# Fitting a nanobody to the helix ends and loop of an AraC-type domain

A protein surface that mixes small hydroxyl groups, exposed nonpolar side chains and charges poses an awkward problem: a binder must cover the greasy parts without stranding the polar groups beside them. The site here was such a surface, on an AraC-type DNA-binding domain-containing protein from Eubacteriales, and the binder was a nanobody. All structures and binding outcomes below are predictions, with no measured affinities behind them.

The target, possibly one domain of the full protein: MMMYDDFIRRVHKHRTNPNLSMQIQKCVDYIEMNLDKKIVAEDLAALVGYTEYYLTHKFKEETGLSVTNYVKFAKVERAKVLLKSTPFSVREISEQLGFSTRNYFSAVFQQVTGKTPMEFRET

The starting nanobody: QVQLQESGGGLVQPGGSLRLSCAASGSISDVYSMGWYRQAPGKQREPVAISILGLPIQYAEPVKGRFTISRDNAQNKVYLQMNSLKPEDTAVYYCWLKRLGSRDFSWGQGTQVTVSS

Co-folded model of the target and the binder:
Amino acid sequence: MMMYDDFIRRVHKHRTNPNLSMQIQKCVDYIEMNLDKKIVAEDLAALVGYTEYYLTHKFKEETGLSVTNYVKFAKVERAKVLLKSTPFSVREISEQLGFSTRNYFSAVFQQVTGKTPMEFRET
Amino acid sequence: QVQLQESGGGLVQPGGSLRLSCAASGSISDVYSMGWYRQAPGKQREPVAISILGLPIQYAEPVKGRFTISRDNAQNKVYLQMNSLKPEDTAVYYCWLKRLGSRDFSWGQGTQVTVSS
Repeated sequence: MMMYDDFIRRVHKHRTNPNLSMQIQKCVDYIEMNLDKKIVAEDLAALVGYTEYYLTHKFKEETGLSVTNYVKFAKVERAKVLLKSTPFSVREISEQLGFSTRNYFSAVFQQVTGKTPMEFRET
Repeated sequence: QVQLQESGGGLVQPGGSLRLSCAASGSISDVYSMGWYRQAPGKQREPVAISILGLPIQYAEPVKGRFTISRDNAQNKVYLQMNSLKPEDTAVYYCWLKRLGSRDFSWGQGTQVTVSS
């Protein structure tokens, strides 16, 4: 019988884009680990030893998204997980993801997904 | 239906440590997500630590580096190790968990942690 810890490890998948350079992959990993914070291009540039100018161009070239939009979409994807996997209220989720207000979070979530957070939780 | 009971709270001096336990009435080997909340008097409850299958463990910013969530499947327990405690950590702490495939959450009744000199 599979132990739960073994099941967790086998379900865990490395979600890397195989076309990303090492530096941009580090930025993506940093974003995913720090979604509770405000993330700006300056921080990512410092992380990988780039100028901010070079980072923003390279990031968009490789990911297809600005840093700002990538962070927004990553936060929304994490919100989907929190809505399904935790008992957190919409307000608590907005705070966990570093949004200034619950209303702004809900608006962004609906803009990206087409559903309010509460509608999404019920699916 | 799993029942949860927290223990390990108490009075501790600043800088001290406590280990909270959350005993489950059945197996926790199929837990999908688990975590701890806290609520201080007169404040809204806040998440402390969150573990979800397939994701990095997340901690609230005030407790990062000081608190650690873990579990012991053989004993059916979830833990919160709390080091370098501060007066602002004073609260009732609640555990919760969700089994794989379930829509329902199980909650504990809470344990009081008081940090004062």

Residues are numbered sequentially along each chain, without an antibody numbering scheme. In the starting model, the nanobody's three CDR loops and part of its framework gathered around target S85, at the end of a helix, and the following loop of T86, P87 and F88. Framework R45 and K64 formed salt bridges with target E92 and D36. Each candidate made one substitution in the parent, the best design up to that point, and was compared with it.

## CDR1 and CDR2 around the helix end

The CDR2 substitution I52A was disfavored by the calculation. The isoleucine had rested against target V81 and S85, and with alanine there the model could not place the nanobody reliably. A lone methyl group probably fell short of the helix surface that the branched side chain had covered.

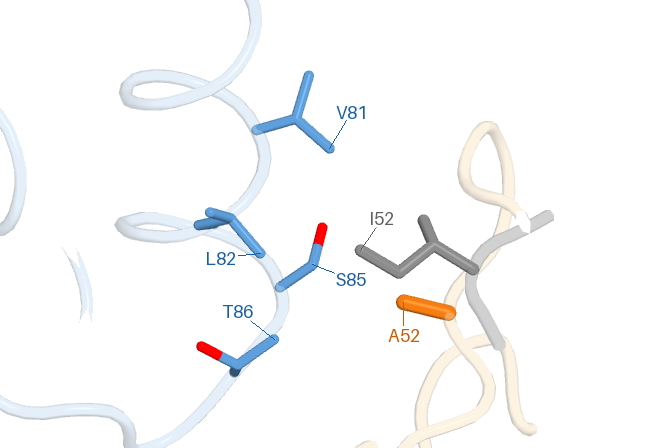
I52A beside target V81, L82, S85 and T86, with the old side chain in gray, the new one in orange and target residues in blue. Only one of the repeated predictions is pictured each time, with dashes for its possible hydrogen bonds; the discussion ignores those that don't recur across predictions.

I28L, in CDR1, left the predicted chance of binding about the same. Neither isomer made lasting contact with the target, so moving the side chain's branch point had little to act on. The parent kept its isoleucine.

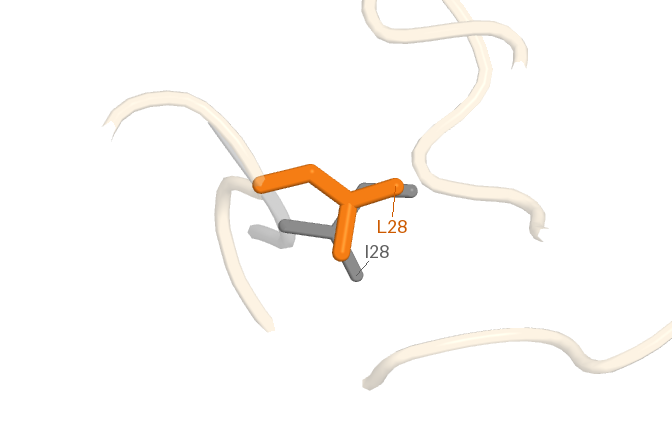
I28L, with no target residue near enough to draw.

With Y32F, also in CDR1, the nanobody was less likely to bind, by the model. The tyrosine had lain against target S85 and hydrogen-bonded to it, whereas the phenylalanine candidate had no dependable pose. Only the hydroxyl was removed, which suggests that this position needed a polar group for the serine.

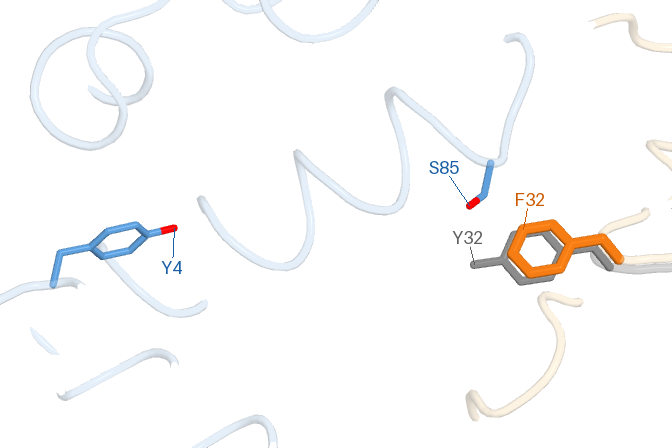
Y32F with target Y4 and S85.

The calculation disfavored I28W. Although the isoleucine had no consistent target partner, tryptophan left the binding arrangement uncertain. The contacts did not explain this, but a position that tolerated leucine may have lacked room for a large indole within CDR1.

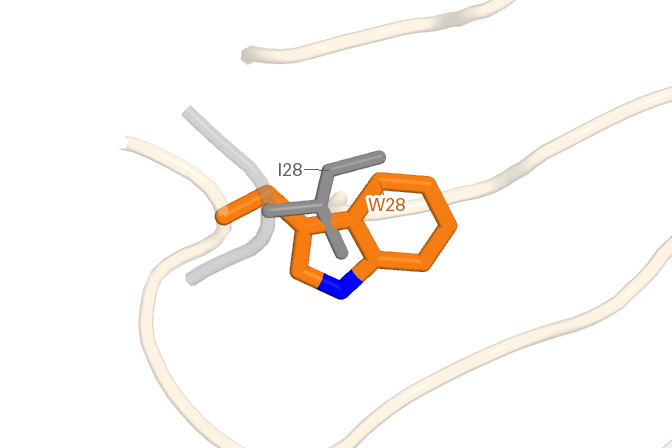
I28W laid onto the parent's pose, with no target residue in drawing range.

## CDR3 and the edges of the site

W96S, in CDR3, made binding less likely in the model. The tryptophan had spanned target T86, P87 and F88, and no trustworthy pose emerged with serine. A broad, flat indole suits proline and phenylalanine rings, and a small polar side chain presumably left them uncovered.

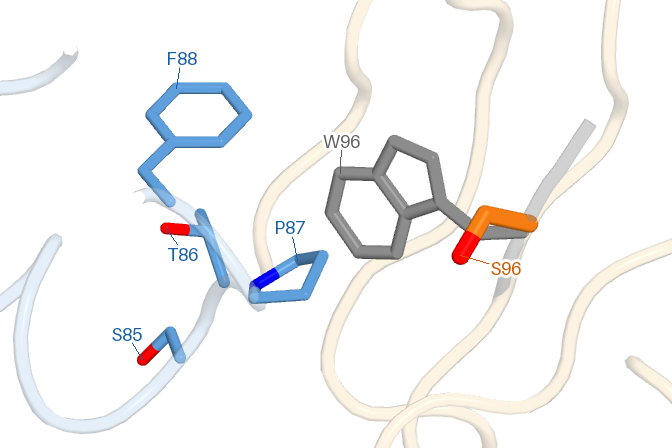
W96S laid onto the parent's pose, with target S85, T86, P87 and F88.

W96F was disfavored by the calculation as well. Phenylalanine kept an aromatic ring where the tryptophan had met target T86, P87 and F88, yet the model could not settle on a complex. Aromatic character alone was apparently insufficient, and the indole's size or shape may have mattered.

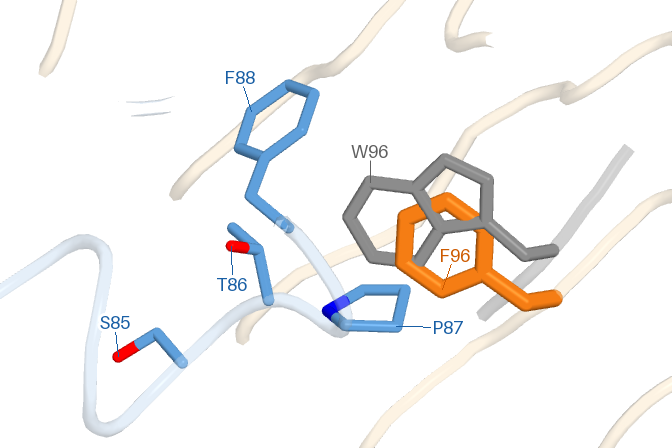
W96F against target S85, T86, P87 and F88.

Further along CDR3, R103F lowered the predicted likelihood of binding. The arginine had only grazed target E122 and T123, but the phenylalanine candidate could not be placed with confidence. The target's acidic C-terminal end plausibly suited a flexible positive side chain better than a nonpolar ring.

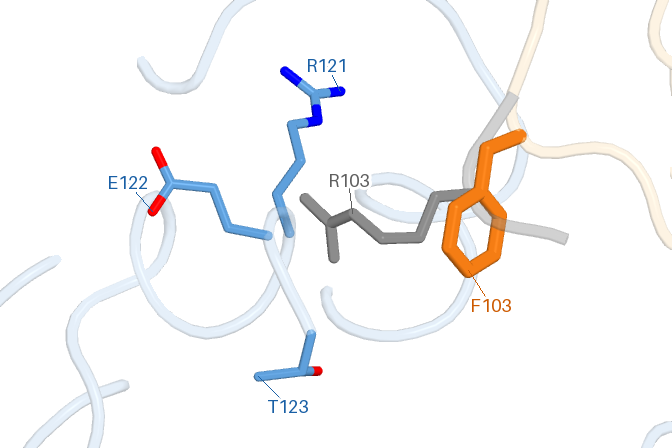
R103F near target R121, E122 and T123.

G54Y, in CDR2, was less likely to bind than the parent, by the model. The glycine had held no regular contact, and with tyrosine the pose became unreliable. Glycine allows backbone angles that other residues resist and takes up little room, and either property could have been needed here.

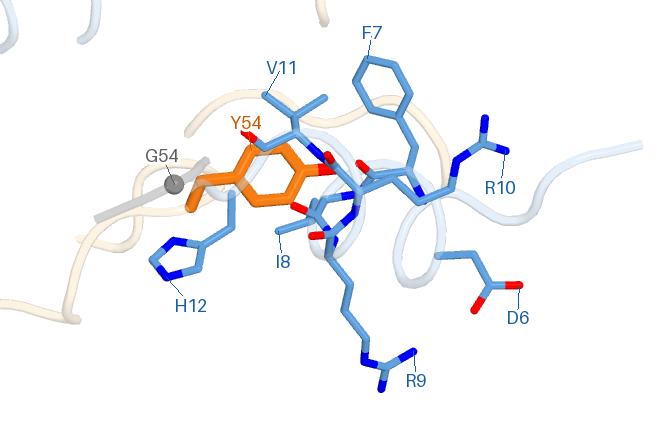
G54Y laid onto the parent's pose, with the target stretch from D6 to H12.

The calculation was essentially indifferent to D30E in CDR1, and the parent stayed. Neither acid engaged the target consistently, though contacts shifted elsewhere. Binder I50 reached target T86 and binder K98 hydrogen-bonded to the backbone of target K84, while binder Y37 lost its packing and hydrogen bond with target E92 and binder I52 left target V81. These gains and losses may have roughly cancelled.

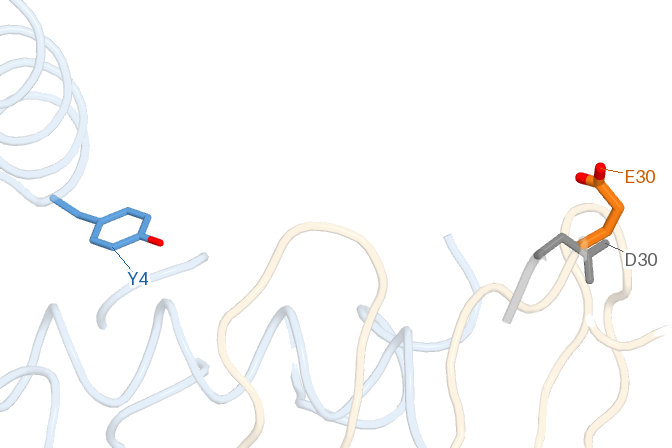
D30E with target Y4.

W96I was disfavored in the prediction. Isoleucine offered a nonpolar surface in place of the tryptophan's contact with target T86, P87 and F88, but yielded no credible pose. Together with the serine and phenylalanine results, this pointed to a need for the broad indole itself.

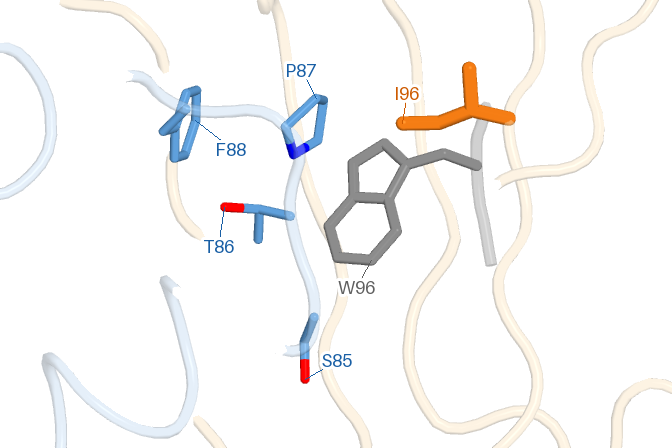
W96I with target S85, T86, P87 and F88.

L100R, in CDR3, was favored by the calculation and became the new parent. Neither leucine nor arginine stayed in touch with the target. Elsewhere, binder R45 gained a hydrogen bond to the backbone of target P87, and binder W96 lost contact with target F88. The contacts gave no direct explanation, although arginine may have suited an exposed position better or nudged the loop.

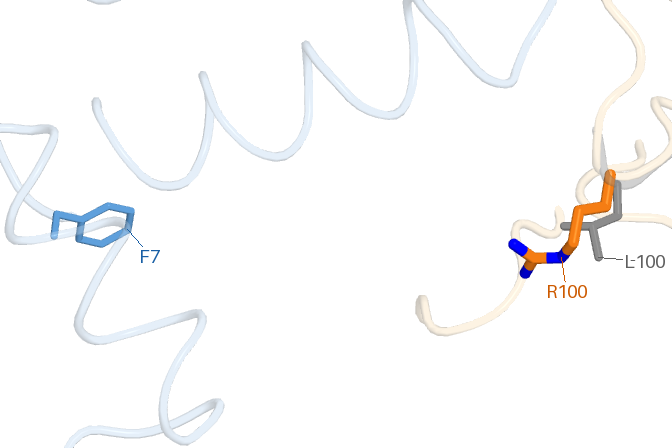
L100R with target F7.

The model rated F105E, also in CDR3, far less likely to bind. The phenylalanine had covered target S85, T86 and P87, and glutamate left no convincing complex. The substitution probably cost twice, removing a ring from the proline and putting a water-loving charge against an uncharged patch.

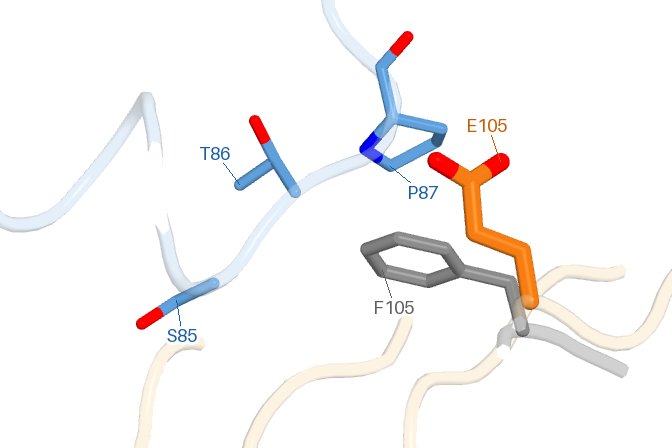
F105E laid onto the parent's pose, with target S85, T86 and P87.

## The CDR2 turn and the contacts around target S85

G54K was disfavored by the calculation. In this parent the glycine brushed target R15, while the lysine found no lasting partner. Binder L55 also came away from target R78, and binder Y37 no longer lay against target E92. Since uncharged tyrosine had also fared worse, the likelier shared cause was the loss of glycine's small size or backbone freedom.

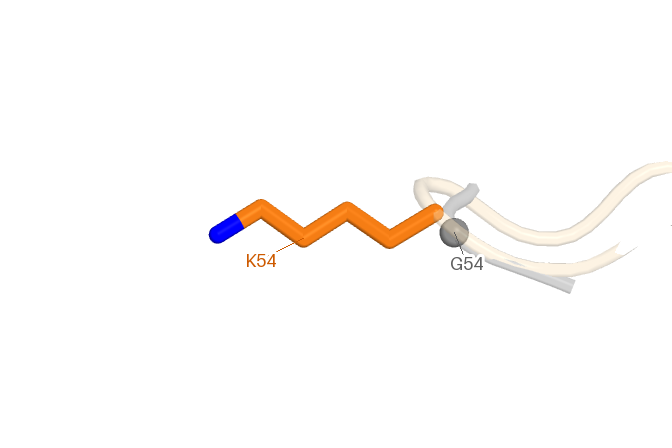
G54K, with no target residue close enough to show.

Y32H made the nanobody more likely to bind, by the model, and was carried forward alongside L100R. The tyrosine in this parent lay against target S85 without the hydrogen bond seen at the start. Histidine both touched the serine and hydrogen-bonded to it. Its shorter polar ring seemingly placed a bonding atom more conveniently, consistent with the poorer result for phenylalanine, which has none.

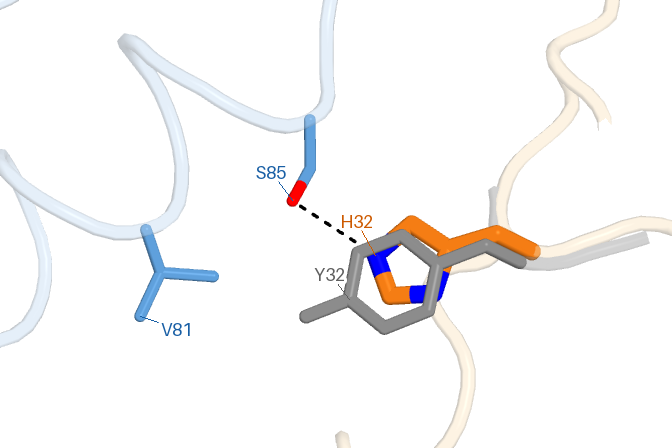
Y32H beside target V81 and S85.

F105T reduced the modelled likelihood of binding. Threonine kept contact with target P87 but gave up the phenylalanine's reach to target S85 and T86, and binder H32 stopped resting against that serine. As with glutamate, the loss of a wide nonpolar face was the probable cost.

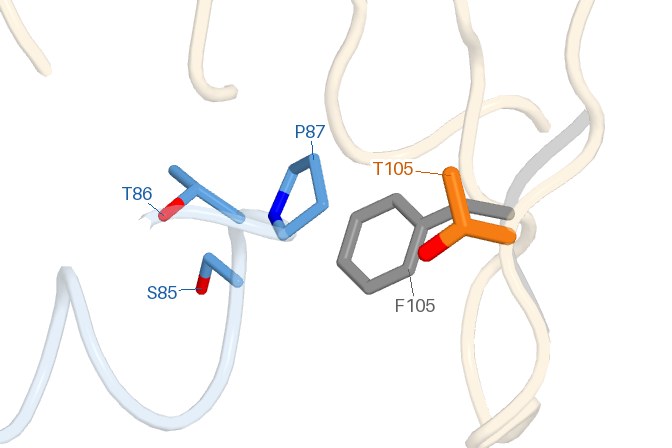
F105T with target S85, T86 and P87.

The calculation disfavored S33A in CDR1. Alanine still touched target S85 but could not make the serine's hydrogen bond to that residue's backbone. A new contact between binder L55 and target V81 did not make up the difference. Backbone carbonyls at a helix end often lack partners within the helix, which may be why a small hydroxyl fitted here.

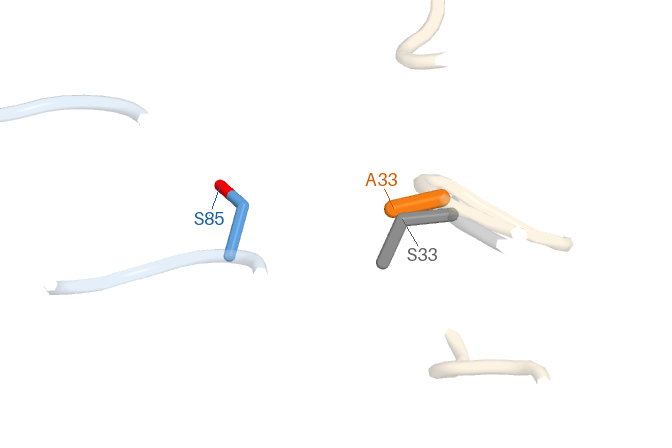
S33A next to target S85.

## The target's C-terminus and the loop face

R103W was strongly disfavored by the calculation. By this stage the arginine formed a salt bridge with target E122, whereas tryptophan made no persistent contact. Binder Y37 and P47 also lost their packing against target E92, and binder I52 lost target T86. Both aromatic replacements had now done worse, suggesting that the positive charge mattered at this edge.

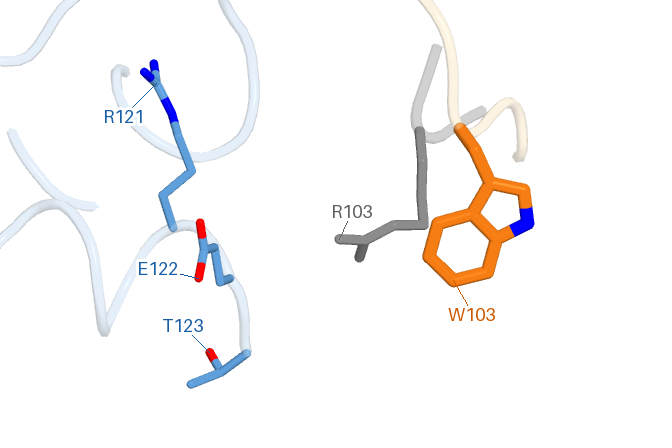
R103W near target R121, E122 and T123.

By the model, I50L in CDR2 was more likely to bind, and it joined L100R and Y32H in the parent. Isoleucine had touched target F88, while leucine reached both F88 and T86, the latter a contact that binder I52 gave up. Leucine branches farther from the backbone, which may have fitted the same nonpolar bulk more snugly against the loop.

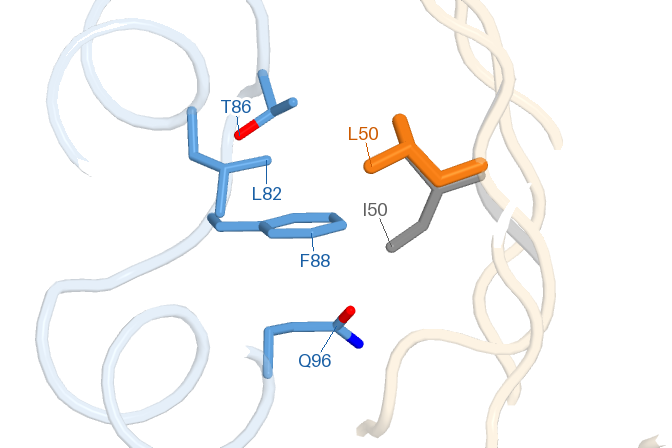
I50L with target L82, T86, F88 and Q96.

R99K, in CDR3, made no real difference to predicted binding and was not kept. Both residues are long and positive, and neither had a regular partner on the target.

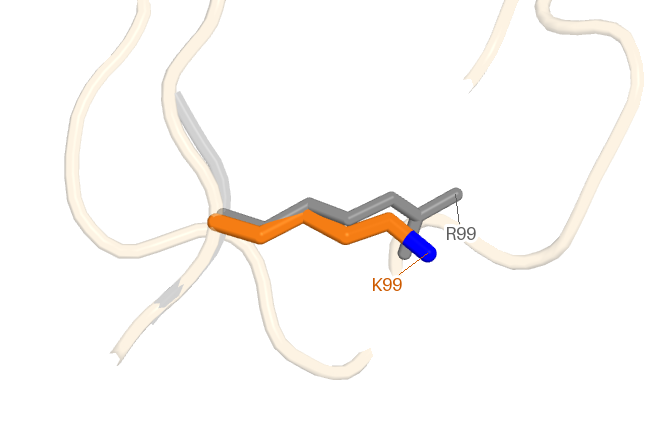
R99K, with no target residue near enough to draw.

## What the target asks of a binder

The best design overall combined Y32H, I50L and L100R. The calculation favored it over the starting nanobody by a wide margin, though its predicted interface was only moderately confident.

Its sequence: QVQLQESGGGLVQPGGSLRLSCAASGSISDVHSMGWYRQAPGKQREPVALSILGLPIQYAEPVKGRFTISRDNAQNKVYLQMNSLKPEDTAVYYCWLKRRGSRDFSWGQGTQVTVSS

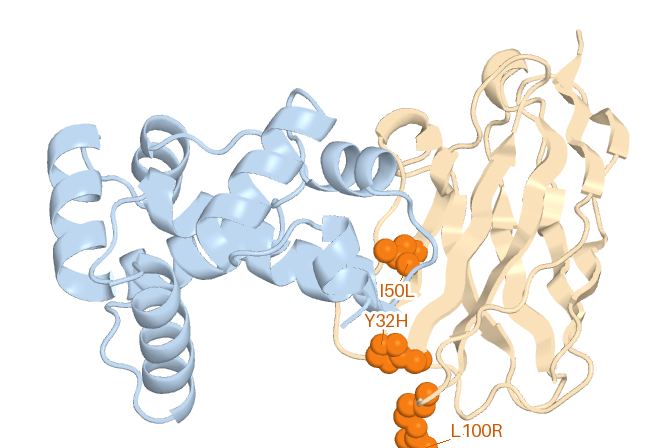
The whole final complex, with the target in pale blue, the nanobody in pale orange and the side chains that differ from the start as orange spheres.

The predictions favor polar partners for target S85, with a histidine at binder position 32 and a serine at 33 to reach the backbone. Around them they favor well-fitted nonpolar side chains: tryptophan at 96 over target T86 and P87, phenylalanine at 105 across target S85 to P87, leucine at 50 against target T86 and F88, and isoleucine at 52 on target V81 and S85. Framework Y37, Q44, R45, P47 and W107 extend the modelled interface over target P87, F88, R91 and E92, and framework K64 pairs with target D36, but none of these was varied.

At the edges, the predictions favor arginine at binder position 103, near target E122, and glycine at 54. Arginine is also preferred to leucine at 100, for reasons the contacts leave unclear, while conservative swaps at 28, 30 and 99 change little. The calculations argue against shrinking the side chains at 52, 96 or 105, putting an acid at 105, removing the hydrogen-bonding groups at 32 or 33, and placing bulky aromatics at 28, 54 or 103.